Side-chain changes in a minibinder against a Flavobacterium response regulator

The target was a response regulator from Flavobacterium, possibly just one domain of the protein.

Target sequence: MNKNTIVLVDDDLTINYFHKRLLKIYFDQEFIQTCFNGKQAIDTLLSLNESLDKDDNVTVLLDLNMPVMNGWEFLAEFHSFKTELKFNCSIYIITSSINPEDKKHGVSDFNVSNFFNKPLSKNDVELIFNK

Starting binder, 94 residues: MEEEKIKEFIKIAKKDSKDVKEISFVKVVRLLARLDLPDGELTDEEAEEILVELFEDMEESYERVKEKNPDITEEEFAKKFFDKLIKILKKQIQ

Here is the predicted structure of the unmutated complex.
Amino acid sequence: MNKNTIVLVDDDLTINYFHKRLLKIYFDQEFIQTCFNGKQAIDTLLSLNESLDKDDNVTVLLDLNMPVMNGWEFLAEFHSFKTELKFNCSIYIITSSINPEDKKHGVSDFNVSNFFNKPLSKNDVELIFNK
Amino acid sequence: MEEEKIKEFIKIAKKDSKDVKEISFVKVVRLLARLDLPDGELTDEEAEEILVELFEDMEESYERVKEKNPDITEEEFAKKFFDKLIKILKKQIQ
């Protein structure tokens, strides 16, 4: 049985509210967690590793521009420990402007699943979660 | 949710807007309803659920902003939050 936990990572409080509201069309609130920087996202993933297992899916919706630990810094840190995670973890970058250099870098160096412009649309969420 | 908190948010949303918006708060609730409910028809129960969720999130968000910017008022925060949320919702709905 697959369970989906969604980790929203963005320092923009309004974007996080909107994305949480959009995701609640498809998921219960208890499966949606919000982080405001890369460090909180790391801490959240490590905490989830204590309770989730190989049958669980975690999807990270990651902004690149954040204080404390930006999205690229998060990806570098995540890459160092991702094989220790017990659950399946997919990362999507959600950013204001997608440029080819960032897209190439994210895919080739960090195995990012895809890029989307923020704010996400209903169609974007349906694509990410096969709805 | 306390009826007085709802009235306070309505006051904040109306007070300093020179944009040709009616009640920003009411507009936000109607736009959020259209996101979930394509027909846009809203029961009192659905409106209350949207209001409770919105107030809870805004309260948490305001507390986080105050930690970094202790001088920000609730009024300043709410105006920025609503203005941005309305822009986002209009793009999603058309």

The site centered on a target helix bearing Leu13, Thr14, Tyr17, Phe18, Lys20, Arg21 and Lys24, bordered by Asp12, Phe36 and the stretch from Pro119 to Lys122. The binder faced it with helices 2, 3 and 4. All structures and binding outcomes here were computed, and none was measured. Each mutant was made from and compared with the working design, the best so far. Changed residues are the binder's, and the partners they touch are the target's.

The first mutant, p.Leu35Glu/p.Asp57Arg, changed a helix 2 leucine that grazed Phe18, Arg21 and their neighbors, and a helix 3 aspartate that lay against Tyr17 and paired with Lys20. It ranked far lower, with no reliable pose. Arginine may have repelled Lys20, though the new glutamate could also have contributed.

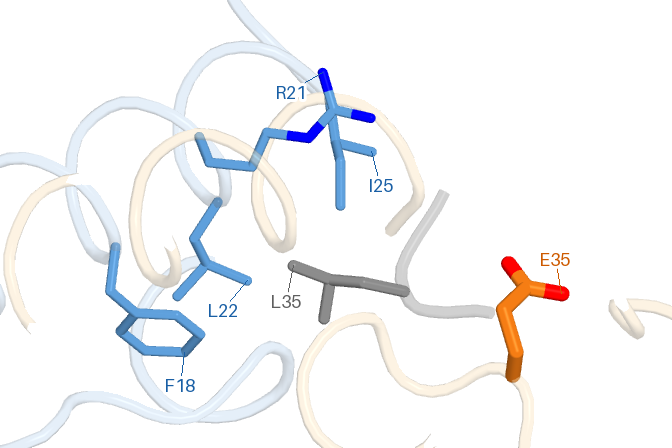
Binder p.Leu35Glu overlaid on the earlier pose near target Phe18, Arg21, Leu22 and Ile25, with the old side chain gray, the new orange and target residues blue. Only one of the repeated predictions is pictured each time, with dashes for its possible hydrogen bonds; a bond that most other predictions lack is treated as absent in the text.

In p.Arg64Asp/p.Gln92Met, the helix 3 arginine had rested on Phe36, while the helix 4 glutamine touched Phe18 and Ser121 and hydrogen-bonded to the Leu120 backbone. Predicted affinity was far lower, and the binder's placement was uncertain. Aspartate may have been too short to cover Phe36, and methionine could not supply that hydrogen bond.

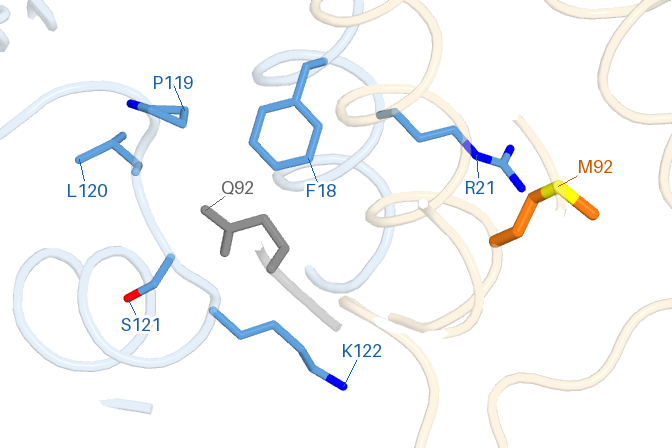
Binder p.Gln92Met overlaid on the earlier pose near target Phe18 and Pro119 to Lys122.

Both changes in p.Phe77Met/p.Leu85Phe fell in helix 4, where Phe77 brushed Leu13 and Leu85 sat against Thr14 and Tyr17. This was a far poorer predicted binder. No dependable complex emerged, perhaps because a ring crowded the space leucine had filled.

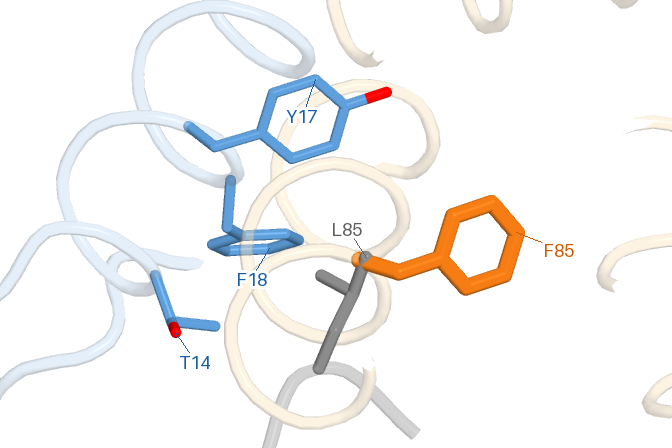
Binder p.Leu85Phe overlaid on the earlier pose near target Thr14, Tyr17 and Phe18.

The mutant p.Glu53Ser/p.Phe81Val replaced a helix 3 glutamate paired with Arg21 and Lys24, and a helix 4 ring covering Thr14 and Tyr17. It ranked far lower and had no convincing pose. Charge pairing and hydrophobic bulk were removed together, so either loss could have been responsible.

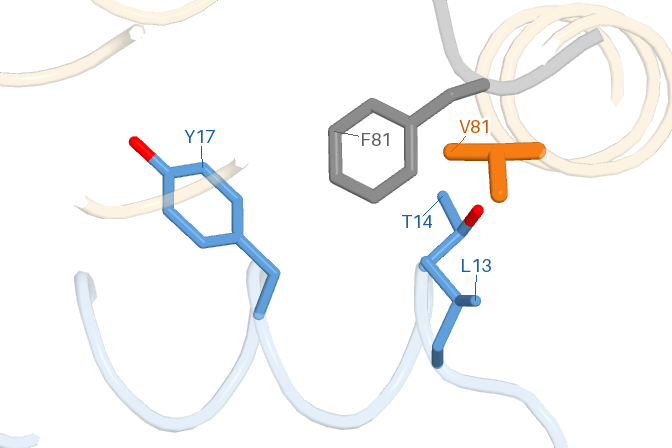
Binder p.Phe81Val near target Leu13, Thr14 and Tyr17.

Before p.Leu32Phe/p.Lys84Gln/p.Gln92Ile, Leu32 in helix 2 touched Tyr17 and Arg21, Lys84 in helix 4 touched Thr14 and paired with Asp12, and Gln92 bonded to the Leu120 backbone. Predicted affinity fell sharply. Phe32 additionally reached Phe18, Gln84 hydrogen-bonded to Thr14, and Ile92 reached Pro119. These gains apparently did not offset the lost salt bridge and backbone bond.

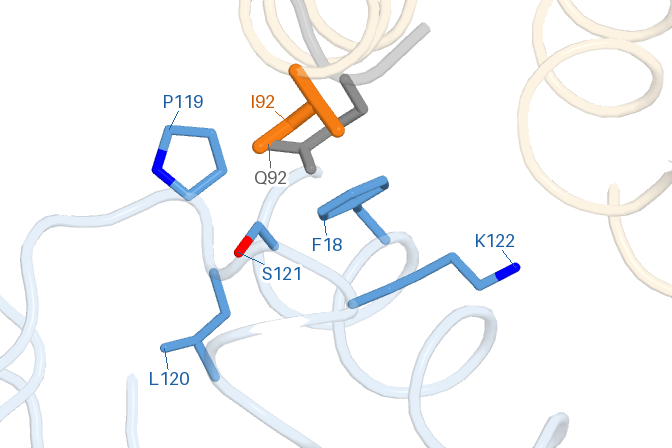
Binder p.Gln92Ile near target Phe18 and Pro119 to Lys122.

With p.Arg30Thr/p.Ser61Phe, a helix 2 arginine lacking steady target contact changed alongside a helix 3 serine that touched only Leu13. The mutant was a better predicted binder and became the working design. Thr30 also stayed clear of the target, whereas Phe61 spanned Leu13, Tyr17 and Phe36. The ring probably covered a hydrophobic patch that serine had left open.

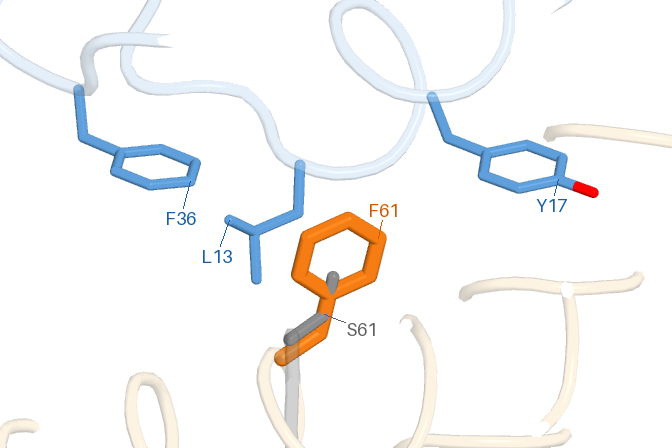
Binder p.Ser61Phe near target Leu13, Tyr17 and Phe36.

Next, p.Ile50Val/p.Arg64Lys/p.Leu85Phe altered a helix 3 residue grazing Arg21, the arginine on Phe36, and the leucine against Thr14 and Tyr17. It ranked far lower, without a trustworthy pose. Phe85 had now appeared in two such mutants, which suggested crowding, although it was never tested alone.

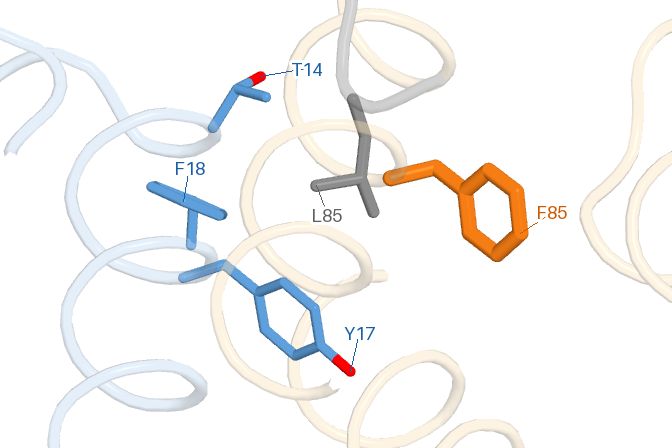
Binder p.Leu85Phe overlaid on the earlier pose beside target Thr14, Tyr17 and Phe18.

The helix 4 mutant p.Phe81Lys/p.Lys84Phe/p.Gln92Arg replaced the ring on Thr14 and Tyr17, the partner of Asp12, and the glutamine bonded to Leu120. Predicted affinity was far lower, and no pose could be trusted. Putting a charge into hydrophobic packing while removing a salt bridge was plausibly costly, and Arg92 may have repelled Lys122.

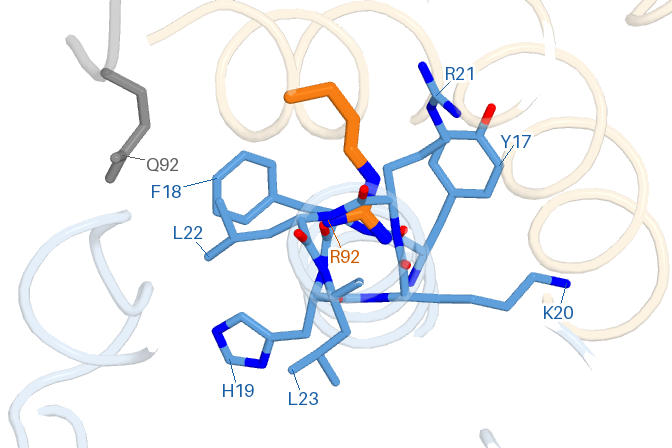
Binder p.Gln92Arg overlaid on the earlier pose, with target Tyr17 to Leu23.

In p.Phe61Ser/p.Ile88Leu, the ring on Leu13, Tyr17 and Phe36 reverted to serine, and a helix 4 isoleucine touching Phe18 and Pro119 became leucine. This mutant ranked lower. Leu88 added Ile15, and the binder's Gln92 gained Leu22 and Lys122, but Ser61 touched only Leu13. Uncovering the aromatic patch was the likelier cause.

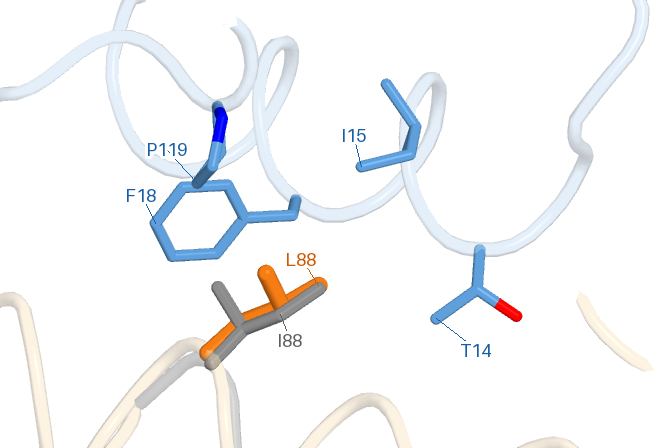
Binder p.Ile88Leu near target Thr14, Ile15, Phe18 and Pro119.

The mutant p.Glu53Asp/p.Ile88Leu combined the same change beside Phe18 and Pro119 with shortening of the glutamate, by then paired only with Lys24. Predicted affinity was higher, and both changes were carried forward. Asp53 paired with Arg21 and Lys24 and hydrogen-bonded to Tyr17, while Leu88 added Thr14 and Ile15. The binder's Gln92 shifted its backbone bond from Leu120 to Lys122. Both new side chains seemed to fit better, but their shares could not be separated.

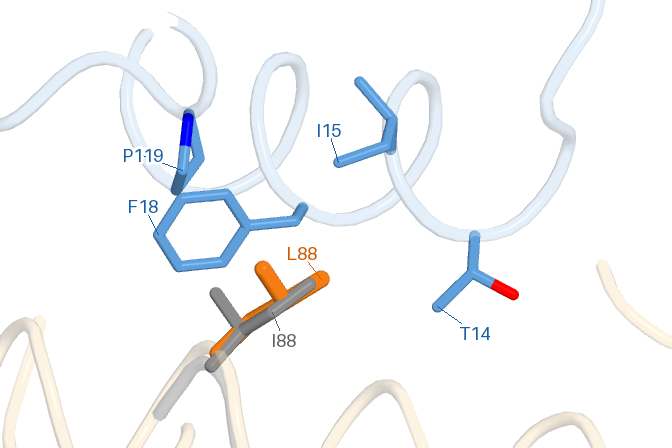
Binder p.Ile88Leu beside target Thr14, Ile15, Phe18 and Pro119.

In p.Leu37Lys/p.Asp71Asn/p.Gln92Glu, two loop residues without steady target contact changed together with the glutamine against Phe18, Leu22, Ser121 and Lys122. It ranked higher and became the working design. The loop positions still made no steady contact, and Glu92 kept the same partners and backbone bond, so contacts did not explain the gain. Attraction to Lys122 was possible, though no salt bridge appeared.

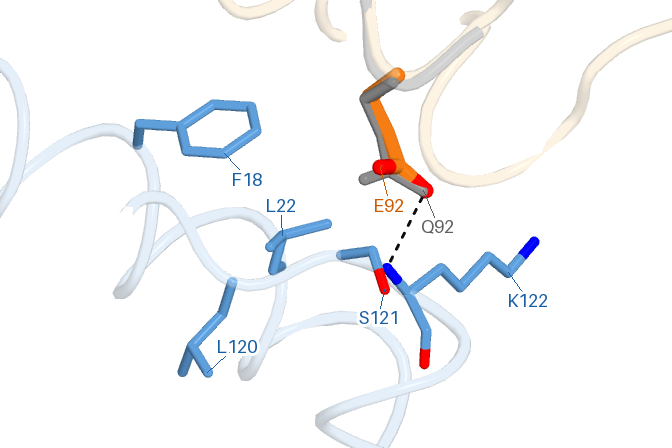
Binder p.Gln92Glu near target Phe18, Leu22 and Leu120 to Lys122.

The helix 3 mutant p.Leu54Phe/p.Asp57Asn changed two residues against Tyr17, the second also paired with Lys20. It was a poorer predicted binder. Both replacements still touched Tyr17, but Lys20 lost its salt bridges to binder positions 57 and 53. Neutralizing the aspartate probably hurt, and the larger ring found no new partner.

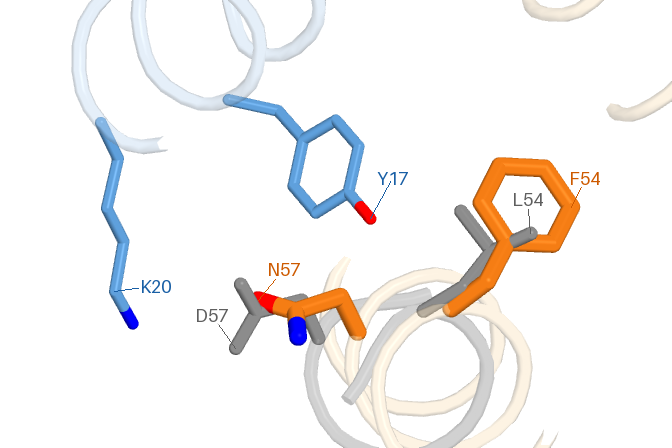
Binder p.Leu54Phe/p.Asp57Asn near target Tyr17 and Lys20.

The mutant p.Arg34Leu/p.Leu54Phe/p.Asp57Asn repeated those changes at Tyr17 and Lys20, adding one at a helix 2 arginine with no steady contact. Predicted affinity was lower. Leu34 did not engage the target, and Asn57 lacked the Lys20 bridge. The binder's Asp53 kept its own bridge this time, pointing to positions 54 and 57 themselves.

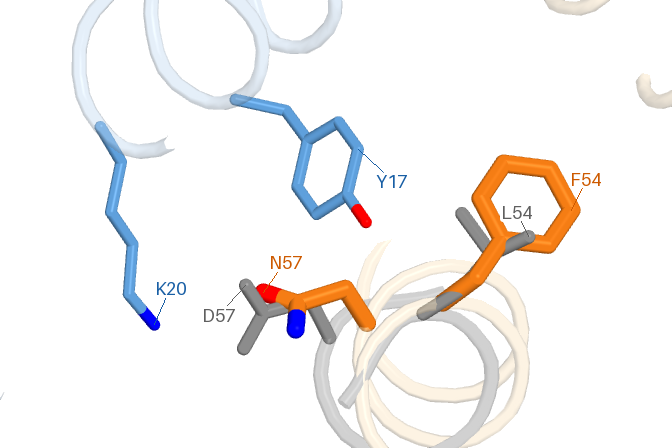
Binder p.Leu54Phe/p.Asp57Asn beside target Tyr17 and Lys20.

With p.Asp57Pro/p.Phe61Leu, the aspartate paired with Lys20 and the ring spanning Leu13, Tyr17 and Phe36 were both replaced. The result ranked far lower. Lys20 lost both acidic partners, and Leu61 no longer reached Tyr17. Proline, which lacks a backbone amide hydrogen, may also have distorted helix 3.

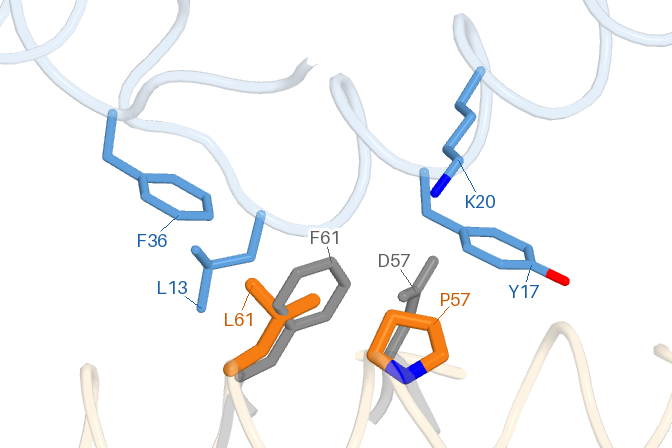
Binder p.Asp57Pro/p.Phe61Leu near target Leu13, Tyr17, Lys20 and Phe36.

In p.Phe61Tyr/p.Leu85Tyr/p.Glu92Tyr, tyrosines replaced that same ring, the leucine on Thr14, Tyr17 and Phe18, and the glutamate bonded to the Lys122 backbone. This was a much poorer predicted binder. Tyr61 and Tyr85 kept their partners, but Tyr92 lost Leu22 and Lys122, including the hydrogen bond. That loss, or crowding at position 85, could have accounted for the drop.

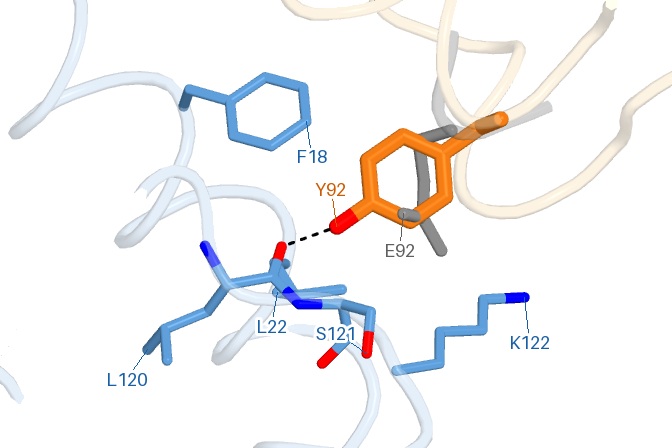
Binder p.Glu92Tyr near target Phe18, Leu22 and Leu120 to Lys122.

Before p.Val65Trp/p.Leu88Gln, the helix 3 valine only skimmed Leu13, and the leucine lay among Ile15, Phe18 and Pro119. Predicted affinity dropped steeply. Trp65 settled against Leu13, but Gln88 lost Pro119, and the binder's Asp53 lost its Arg21 bridge. A polar amide probably suited this hydrophobic spot poorly.

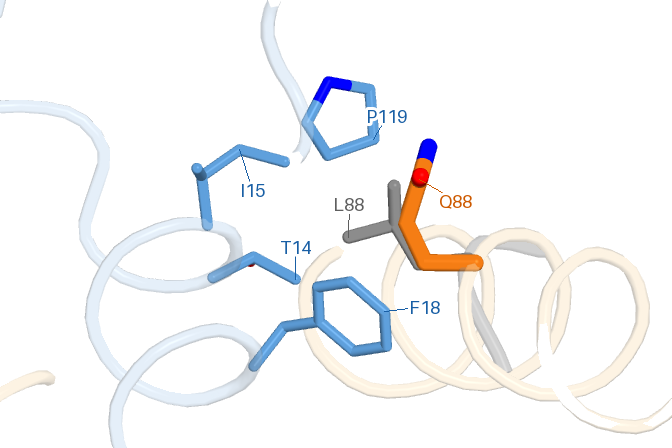
Binder p.Leu88Gln near target Thr14, Ile15, Phe18 and Pro119.

The mutant p.Asp57Glu/p.Leu85Ile/p.Glu92Trp changed the aspartate paired with Lys20, the leucine on Thr14, Tyr17 and Phe18, and the glutamate at Lys122. It ranked far lower, with no credible pose. Tryptophan may have been too bulky, although the longer acid or isoleucine's different branching could also have disturbed the fit.

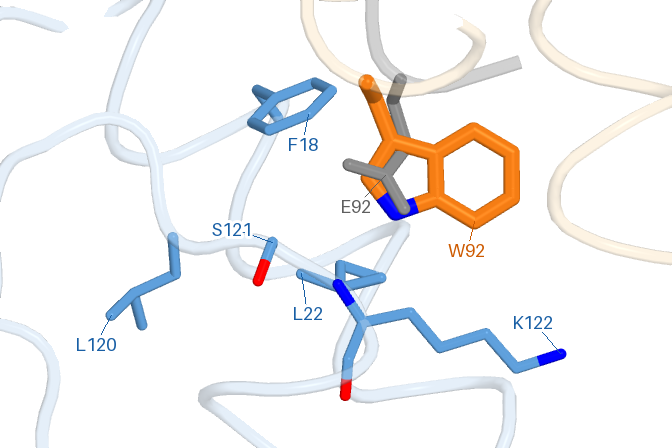
Binder p.Glu92Trp near target Phe18, Leu22 and Leu120 to Lys122.

The best design overall carried p.Arg30Thr/p.Leu37Lys/p.Glu53Asp/p.Ser61Phe/p.Asp71Asn/p.Ile88Leu/p.Gln92Glu. It ranked far higher than the start, and its interface was confidently predicted.

Final sequence: MEEEKIKEFIKIAKKDSKDVKEISFVKVVTLLARLDKPDGELTDEEAEEILVDLFEDMEEFYERVKEKNPNITEEEFAKKFFDKLIKLLKKEIQ

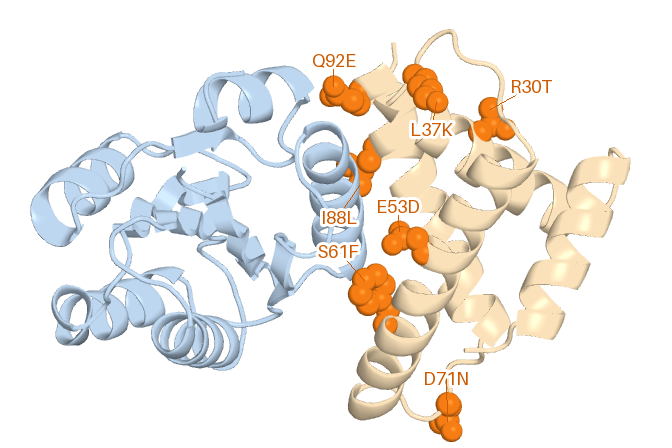
The final complex, with the target pale blue, the binder pale orange and side chains differing from the start as orange spheres.

The predictions favored hydrophobic cover for the target's Tyr17 and Phe18, supplied by the binder's Leu32, Leu54, Phe81, Leu85, Leu88 and Leu89, with Phe61 extending it across target Leu13 and Phe36. Around that core, they favored short acids at binder positions 53 and 57, facing target Lys20, Arg21 and Lys24. The best design also kept Lys84 for target Asp12 and Arg64 on target Phe36, and placed a glutamate at 92 that bonded to the target's Lys122 backbone.

The predictions disfavored mutants that removed those acids, shrank the rings at binder positions 61 or 81, put polar side chains at 81 or 88, placed aromatics at 85, or gave 92 a hydrophobic, aromatic or basic side chain. Every mutant combined changes, so these preferences remained inferences about individual positions.